# Fitting an antibody Fv to the helices of a DUF721 protein

The helical site on this DUF721 domain-containing protein, from Candidatus Kerfeldbacteria, mixes greasy side chains with lysines and glutamates. A binder must cover the hydrocarbon while leaving each charge either in water or beside a suitable partner. Every structure and binding outcome here is predicted, and none is measured.

Target sequence: MTIQKIGNLLEGAIKRAGIQQKLTAAQIIQDFKNIAVETWGRQVLERVKPRYLRGGVLTIQVKDSVYAAELKLKEKKIVKIINSKYNKAAIKSLRFQIR

Starting Fv: VH: QVQLPESGPRLVKPSETLSLTCSVSGESINTARFFWTWIRQHPGKGLEWIGNIDYTGVTEYSPSLKTRLTISIDTSKNQFYLRLNSATAADTAVYYCARVPFFHLSPGGDPNNKEVWGQGTTVTVSS VL: DIVMTQSPLSLPVTPGEPASISCRSSQSLLDSNRLAELDWYLQKPGQSPQLLIYLVSNRASGVPDRFSGSGSGTYFTLKISRVEAEDVGVYYCMQDLDNVPTFGQGTKVEIK

This is the structural model for those sequences.
């Protein structure tokens, strides 16, 4: 196998790993949305919007500080619930942006 | 109307396992809305949180009890359980189960978004 | 663990008069500087505890408006504006800052 073919195989593996990471992040975002709807009802998604996962930190846009405060108080429980679905530390913490 | 009767042996010998059942009636335990919680009340010492479990089986335990403590849930029976190994006289208490809302805020004003406690059951650890 | 200290431990009251119970935490409960999980419970004689106040100042469903909560940091207060005979029992504060709730030792309120 030539050096060029090895480089092509490595590039393909990196691309496949990137796609899997995006699918896992989308699954975690959906899991958070499901928790929010189940605990607060569908209307909560107009006030609490998970945006992206980066470096194990799930960033959540909140309508005002009272939602951030409640989520912060329950952060460890939410993280534990989400991670139990993946048998690993899929997320480490929540970050809030008031918008 | 939601009710949470506690049941199990009222007398436990030292070194044996304390086992209790909370039977939830009036609603399904299979919901993200609530934590399913154990609390005890010692004679003359007040309230102590033991731990909780959610519908997926995720637990939180009191650090002082963690090494002896197991909380489990069976959604098909609508029950959750307390096991406390190696019982001592210090475990003598009234044991409560409770349903605690995950979030106190309720944007829709849901009247069922409230804490509900069982009646309590006295467990004595004695020879 | 966060230690919660209540004062007074015994509070004789006269119906119609105000009453106040304080709760001090061993460390500040003002993580994120807005809401603390500081709750108040009442255990009436022969009953299980019931939630009165959650998140410092919010009344639980069905709790009369004569009950109010306030405070921040390490000091919190439950006030009853006009005590009624049905308000007797043991009052507990509870914190849940780090997902390990701890209770105060209780304040017994009784008619003198």
């Amino acid at each position: 196998m030539t050096i060029q073919k090895i480089g092509n195989l490595l590039e393909g593996a990196i691309k496949r790993a990137g796609i899997q990471q995006k699918l896992t992040a989308a699954q975690i975002i959906q899991d958070f949305k499901n928790i929010a709807v189940e605990t607060w009802g569908r209307q909560v998604l107009e006030r609490v919007k998970p945006r992206y996962l980066r470096g194990g930190v799930l960033t959540i846009q909140v309508k005002d500080s009272v939602y951030a405060a409640e989520l912060k108080l329950k952060e460890k429980k939410i993280v534990k619930i989400i991670n139990s679905k993946y048998n690993k530390a899929a997320i480490k913490s929540l970050r809030f942006q008031i918008r | 109307q939601v009710q949470l009767p506690e049941s199990g042996p009222r007398l436990v010998k030292p070194s044996e396992t304390l086992s209790l059942t909370c039977s939830v009636s009036g609603e399904s335990i299979n919901t993200a809305r609530f934590f399913w919680t154990w609390i005890r009340q010692h004679p003359g010492k007040g309230l102590e949180w033991i731990g909780n479990i959610d519908y997926t089986g995720v637990t939180e335990y009191s650090p002082s009890l963690k090494t002896r403590l197991t909380i489990s849930i069976d959604t098909s029976k609508n029950q959750f359980y307390l096991r406390l190994n190696s019982a001592t006289a210090a475990d003598t208490a009234v044991y409560y189960c409770a349903r605690v809302p995950f979030f106190h805020l309720s944007p829709g004003g849901d009247p069922n978004n409230k804490e509900v406690w069982g009646q309590g059951t006295t467990v004595t650890v004695s020879s | 663990d966060i230690v919660m200290t209540q004062s007074p431990l015994s509070l004789p009251v006269t119906p119609g008069e105000p009453a106040s119970i304080s709760c001090r935490s061993s460390q500040s409960l003002l993580d994120s500087n807005r809401l603390a999980e500081l709750d108040w419970y009442l255990q009436k004689p022969g009953q299980s505890p019931q939630l009165l106040i959650y998140l410092v100042s919010n009344r639980a469903s069905g709790v009369p408006d004569r009950f109010s909560g306030s405070g921040s940091g390490t000091y919190f207060t439950l006030k009853i504006s006009r005590v009624e005979a049905e308000d007797v029992g043991v009052y507990y504060c509870m914190q849940d800052l780090d997902n390990v709730p701890t209770f105060g030792q209780g304040t017994k309120v009784e008619i003198k």

Numbering is sequential along each chain. Binder residues are marked VH or VL, and unmarked residues belong to the target. Each mutant is made from the working design, the best one so far.

## VL Asp31Asn and Asp98Glu

Q: True or false: this mutant is predicted to bind less tightly than the starting design.

A: True, it is predicted to bind far less tightly. VL Asp31 and VL Asp98 originally graze Lys72 and Lys76, respectively. Neutralizing one acid and lengthening the other might upset their attraction to these lysines, but the mutant has no reliable modelled pose to confirm it. Both mutations are dropped.

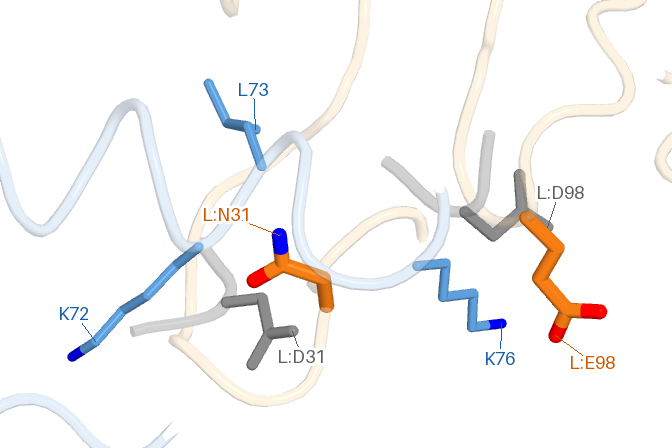
VL Asp31Asn and Asp98Glu are shown with old side chains gray, new ones orange, and target Lys72, Leu73 and Lys76 blue. The close-ups each come from a single predicted structure, whose polar contacts are dashed; the discussion ignores those that don't recur across predictions.

## VH Tyr55Phe and Phe103Leu

Q: Would this mutant be expected to bind less well than the working design?

A: Yes, far weaker binding is predicted, and the pair is discarded. VH Tyr55 hydrogen-bonds to Glu38, while VH Phe103 nestles among Thr39, Trp40, Glu70, Leu71 and Lys74. Losing either the first residue's hydroxyl or the second's ring could explain why the mutant cannot be placed confidently.

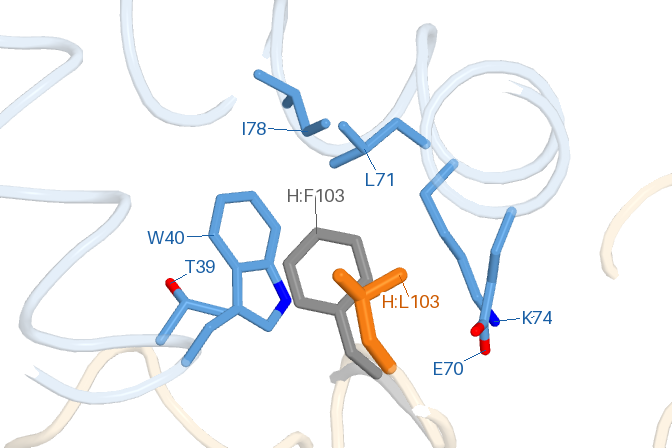
VH Phe103Leu is shown with target Thr39, Trp40, Leu71 and Lys74.

## VH Phe102Leu and VL Arg34Gln

Q: Does this mutant retain less predicted affinity than the working design?

A: Yes, far less, so neither mutation stays. VH Phe102 rests against Thr39, Lys74 and Ile78, whereas VL Arg34 only brushes Ala68 and Ala69. Leucine may fill the ring's space poorly, although the new pose is too uncertain to tell.

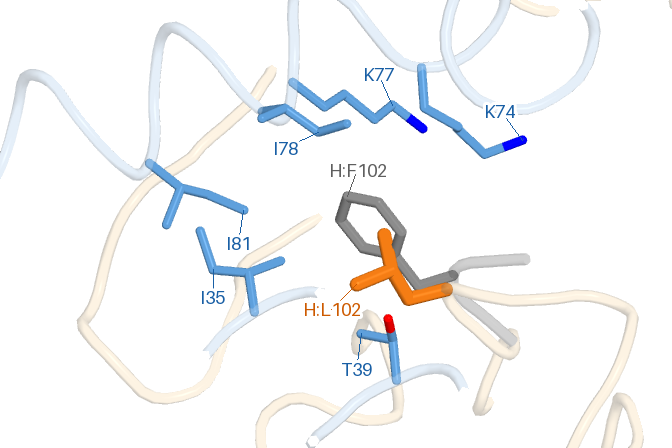
VH Phe102Leu is overlaid on the earlier pose, beside target Thr39, Lys74 and Ile78.

## VH Phe102Leu and VL Arg34Ser

Q: In your opinion, does this pairing push predicted affinity up or down?

A: Down, and the working design stands. The same ring is lost, and again no dependable pose emerges. The setback is milder with serine than with glutamine at VL 34, a difference the contacts do not explain.

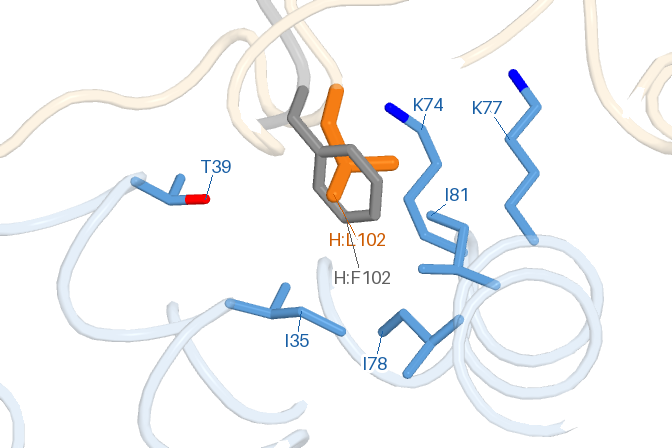
VH Phe102Leu appears among target Thr39, Lys74, Lys77 and Ile78.

## VH Tyr55Gln and Phe103Tyr, VL Ser32Thr and Arg34Asn

Q: May I ask whether these mutations reduce the binder's modelled hold?

A: Yes, the modelled hold is greatly reduced, and all are dropped. VL Ser32 and VL Arg34 only skim the target. The VH mutations shorten a hydrogen-bond partner of Glu38 and add a hydroxyl to the ring beside Trp40 and Leu71. They seem likelier causes, but no trustworthy pose settles the matter.

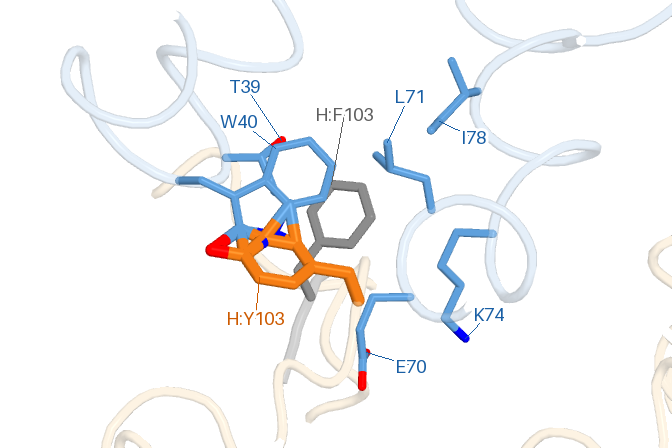
VH Phe103Tyr is drawn with target Trp40, Glu70, Leu71 and Lys74.

## VL Leu35Pro and Pro101Thr

Q: True or false: this mutant is predicted to bind less tightly than the working design.

A: False; it is predicted to bind more tightly and becomes the working design. VL Leu35 lies against Ala69, while the proline only grazes Ala69 and Leu73. VL 101 makes no lasting contact in either form. Elsewhere, VH Glu60 reaches Lys80 and VH Phe102 trades Thr39 for Lys77. Proline restricts the backbone, so adding one and removing another may reseat the Fv.

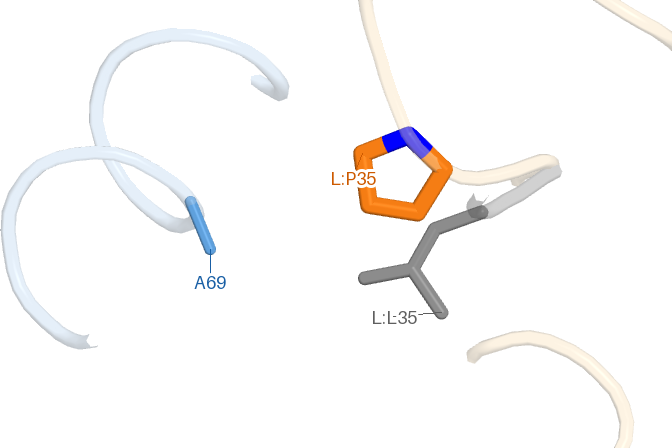
VL Leu35Pro is shown near target Ala69, with the old binder overlaid on the new pose.

## VH Thr56Val

Q: Would weaker binding be expected from VH Thr56Val?

A: No, better binding is predicted, and the valine is kept. Threonine hardly reaches Ile81, but valine packs against it. Replacing a hydroxyl with a methyl preserves the branched shape and plausibly suits this greasy neighbour. Glu38 also gains a hydrogen bond from VH Thr31 and packing from VH Arg33, although VH Val58 leaves Ile81 and VH Thr59 loses its backbone hydrogen bond to Lys80.

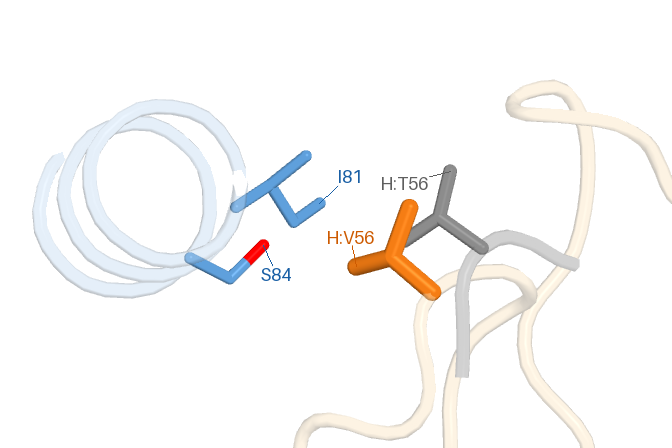
VH Thr56Val is shown beside target Ile81 and Ser84.

## VH Asp54Tyr and VL Ala36Ser

Q: Does this mutant retain less computed affinity than the working design?

A: No, it is computed to have more, and both mutations carry forward. VH Asp54 touches Ile81; the tyrosine spans Ile81 and Lys77 and hydrogen-bonds to the lysine. Lys77 loses a hydrogen bond from VH Asn52 but gains salt bridges with VH Glu60 and VL Asp96. Lys80 loses its bridge to VH Glu60 and regains its bond to VH Thr59.

A ring with a polar tip seems suited to this mixed patch. VL 36 makes no steady contact, though an indirect contribution remains possible.

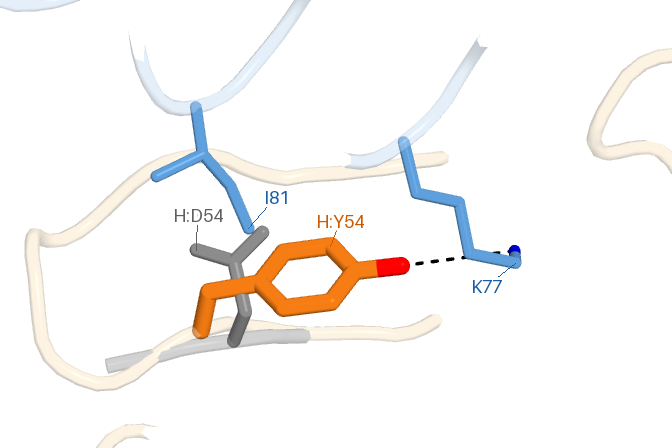
VH Asp54Tyr is drawn with target Lys77 and Ile81.

## VL Asp31Pro

Q: What is your view: does VL Asp31Pro move predicted affinity up or down?

A: Neither direction, it seems, so the aspartate stays. In the current pose neither residue engages the target consistently, which may explain the tolerance.

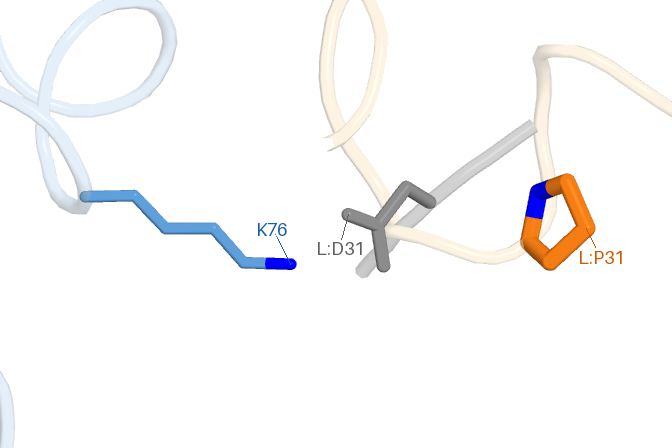
VL Asp31Pro is shown with target Lys76.

## VH Phe102Leu and VL Arg34Ser, revisited

Q: If I may ask, does this pair loosen the current working design's predicted hold?

A: No, the predicted hold is about the same, and the pair is not adopted. VH Leu102 keeps the backbone hydrogen bond to Lys74 and the packing with Lys74 and Lys77, but loses Ile78 and Ile81. VL Ser34 keeps Lys72 and gives up Leu73, while removing a positive charge near Lys76. This pair was costly earlier, so the intervening mutations apparently make the interface more forgiving.

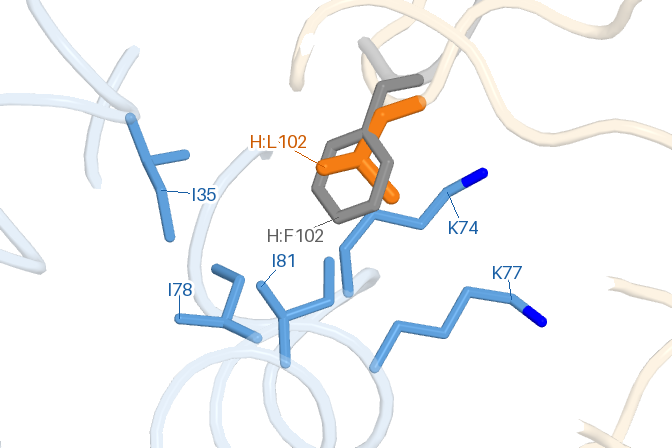
VH Phe102Leu appears with target Lys74, Lys77, Ile78 and Ile81.

## VH Pro101Tyr and VL Arg34Tyr

Q: True or false: this mutant is expected to bind less tightly than the working design.

A: True, by a wide margin, and it is set aside. VL Tyr34 exchanges arginine's Leu73 contacts for Ala68 and Ala69. VH Pro101 grazes Lys74, but its replacement finds no steady partner, and VH Leu105 loses Val66 and Tyr67. The proline may therefore help shape CDR-H3, the third VH binding loop.

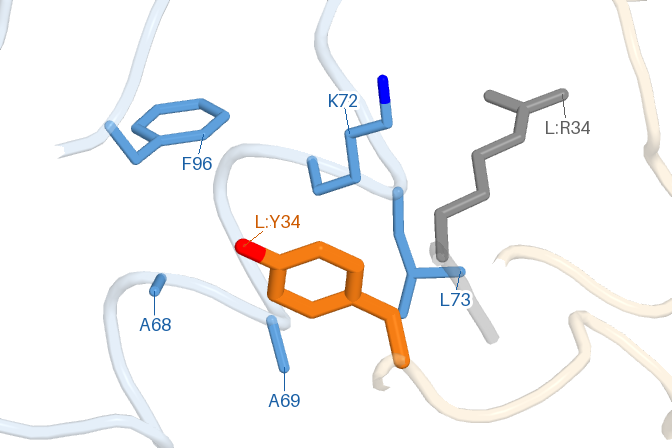
VL Arg34Tyr is shown with target Ala68, Ala69, Lys72 and Leu73.

## VL Asn33Gln and Arg34Trp

Q: Would poorer binding be expected from this mutant?

A: No, comparable binding is predicted, and the working design is unchanged. VL Gln33 loses a faint contact with Lys72. VL Trp34 gives up Leu73 but covers Ala68, Ala69, Lys72 and Phe96. Tolerance of this large ring points suspicion toward VH Pro101Tyr in the preceding mutant.

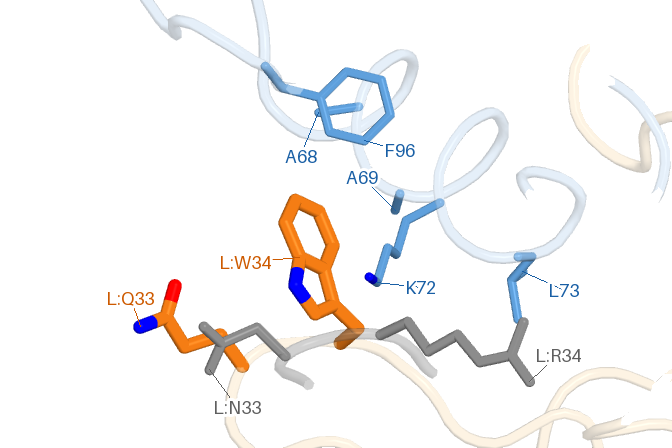
VL Arg34Trp and Asn33Gln appear with target Ala68, Ala69, Lys72 and Phe96.

## VH Phe102Ile and His104Leu

Q: Does this mutant retain less predicted affinity than the working design?

A: Yes, much less, and it is discarded. VH Phe102 covers Lys74, Lys77, Ile78 and Ile81, and VH His104 makes a backbone hydrogen bond to Glu70. Isoleucine's branching near the backbone, or the loss of histidine, might distort the loop; without a credible pose, the cause stays open.

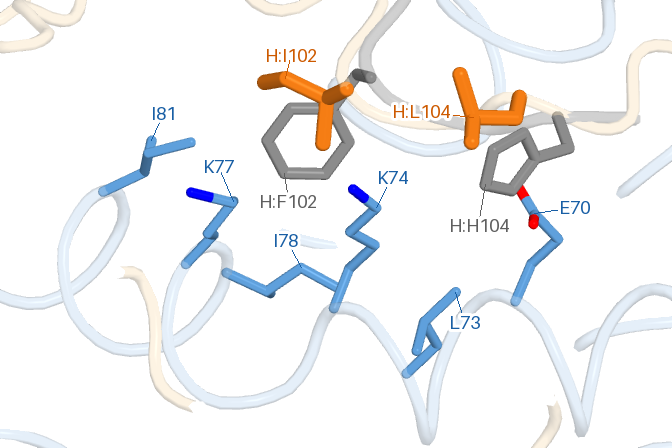
VH Phe102Ile and His104Leu are drawn with target Glu70, Lys74, Lys77 and Ile78.

## VH Pro107Ser, Gly108Asn and Asn112Asp, VL Leu38Arg

Q: I'd welcome your opinion: do these mutations push computed affinity up or down?

A: Up, and all carry forward. VH Ser107 lies against Trp40 as the proline does, VH Asn108 newly brushes Gln43, and neither VH 112 nor VL 38 makes steady contact. VH Phe35 gains Lys77, VL Pro35 replaces VL Arg34 against Lys72, and the bridge from VL Asp96 to Lys77 disappears. These exchanges do not clearly explain the gain.

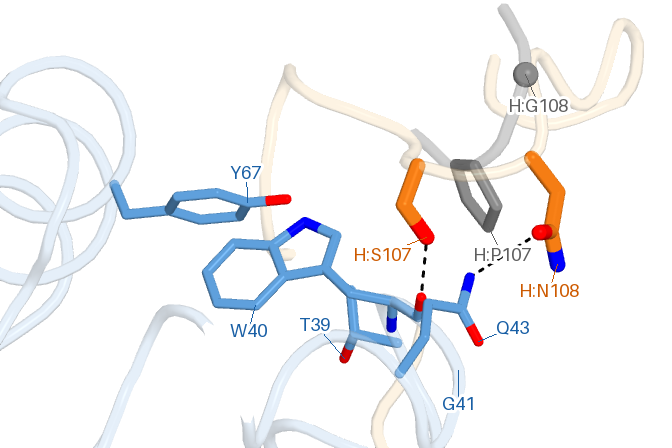
VH Pro107Ser and Gly108Asn are shown with target Trp40, Gln43 and Tyr67.

## VH Tyr55Trp and Phe103Tyr

Q: I hope you don't mind my asking, but does this pair reduce the modelled hold?

A: Yes, sharply, so neither is kept. VH Trp55 packs against Ile35 and Ile81, where tyrosine only skims Ile81. VH Tyr103 keeps most of phenylalanine's partners but loses Ile78, and packing is lost elsewhere at Glu38, Lys77 and Lys80. A hydroxyl in greasy surroundings may be costly, or the bulky tryptophan may displace its neighbours.

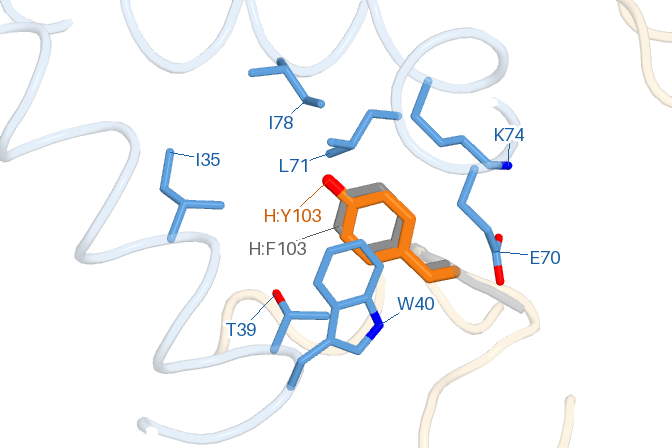
VH Phe103Tyr appears with target Thr39, Trp40, Leu71 and Ile78.

## VH Arg33Pro and Tyr54Val, VL Asn33His and Pro35Met

Q: True or false: this mutant is predicted to bind less tightly than the working design.

A: True, it is predicted to bind far less tightly, and it is dropped. VH Arg33 leans on Glu38, VH Tyr54 on Lys77 and Ile81, and VL Pro35 on Lys72 and Leu73, while VL Asn33 grazes Lys72. Valine cannot reproduce tyrosine's side-chain hydrogen bonding, but with an uncertain pose no single mutation can be blamed.

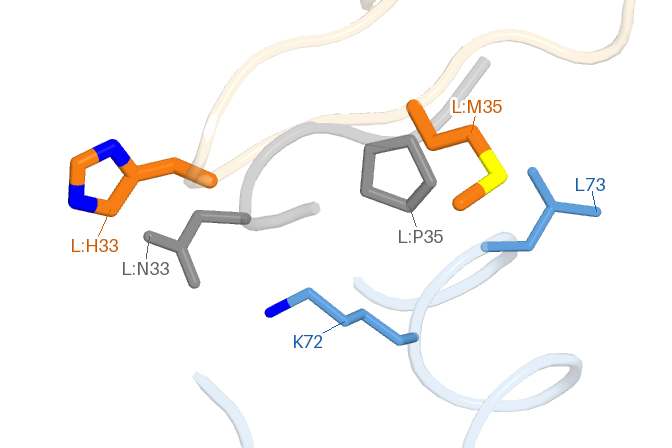
VL Pro35Met and Asn33His are drawn with target Lys72 and Leu73.

## What this target wants

The best design combines VH Asp54Tyr, Thr56Val, Pro107Ser, Gly108Asn and Asn112Asp with VL Leu35Pro, Ala36Ser, Leu38Arg and Pro101Thr. It is predicted to bind far better than the start, through a confidently modelled interface.

Final Fv: VH: QVQLPESGPRLVKPSETLSLTCSVSGESINTARFFWTWIRQHPGKGLEWIGNIYYVGVTEYSPSLKTRLTISIDTSKNQFYLRLNSATAADTAVYYCARVPFFHLSSNGDPDNKEVWGQGTTVTVSS VL: DIVMTQSPLSLPVTPGEPASISCRSSQSLLDSNRPSERDWYLQKPGQSPQLLIYLVSNRASGVPDRFSGSGSGTYFTLKISRVEAEDVGVYYCMQDLDNVTTFGQGTKVEIK

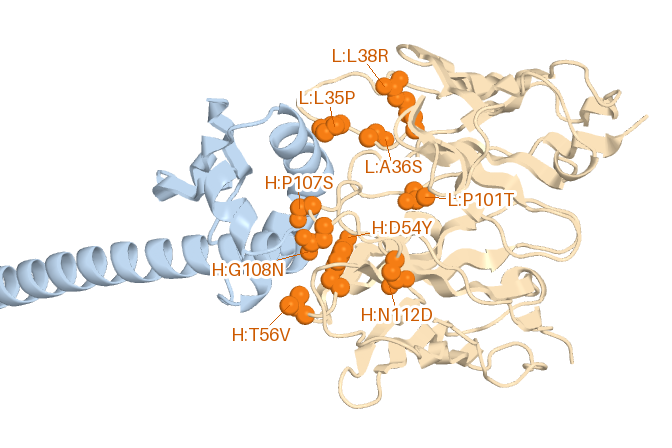
The final complex shows the target in pale blue, the binder in pale orange and the mutated side chains as orange spheres.

The predictions favor a hydrophobic CDR-H3, with VH Phe102 against Lys74, Lys77, Ile78 and Ile81, VH Phe103 beside Trp40 and Leu71, and VH Leu105 over Val66 and Tyr67. Backbone hydrogen bonds tie this loop to Trp40, Glu70 and Lys74.

At Ile81 they favor nonpolar VH Val56, the only gain traced to a single mutation, alongside the ring of VH Tyr54, which also hydrogen-bonds to Lys77. The surrounding charges take polar partners: VH Glu60 for Lys77 and Lys80, VL Asp98 for Lys76, and VH Thr31 for Glu38. VL 31 and VL 34 appear more tolerant in the later designs.

The predictions discourage replacing VH Phe103, VH Tyr55, VH Pro101 or VH His104, although each changes only alongside other mutations. At VH 102 they favor keeping phenylalanine, since mutants carrying leucine at best break even and the one carrying isoleucine fares far worse.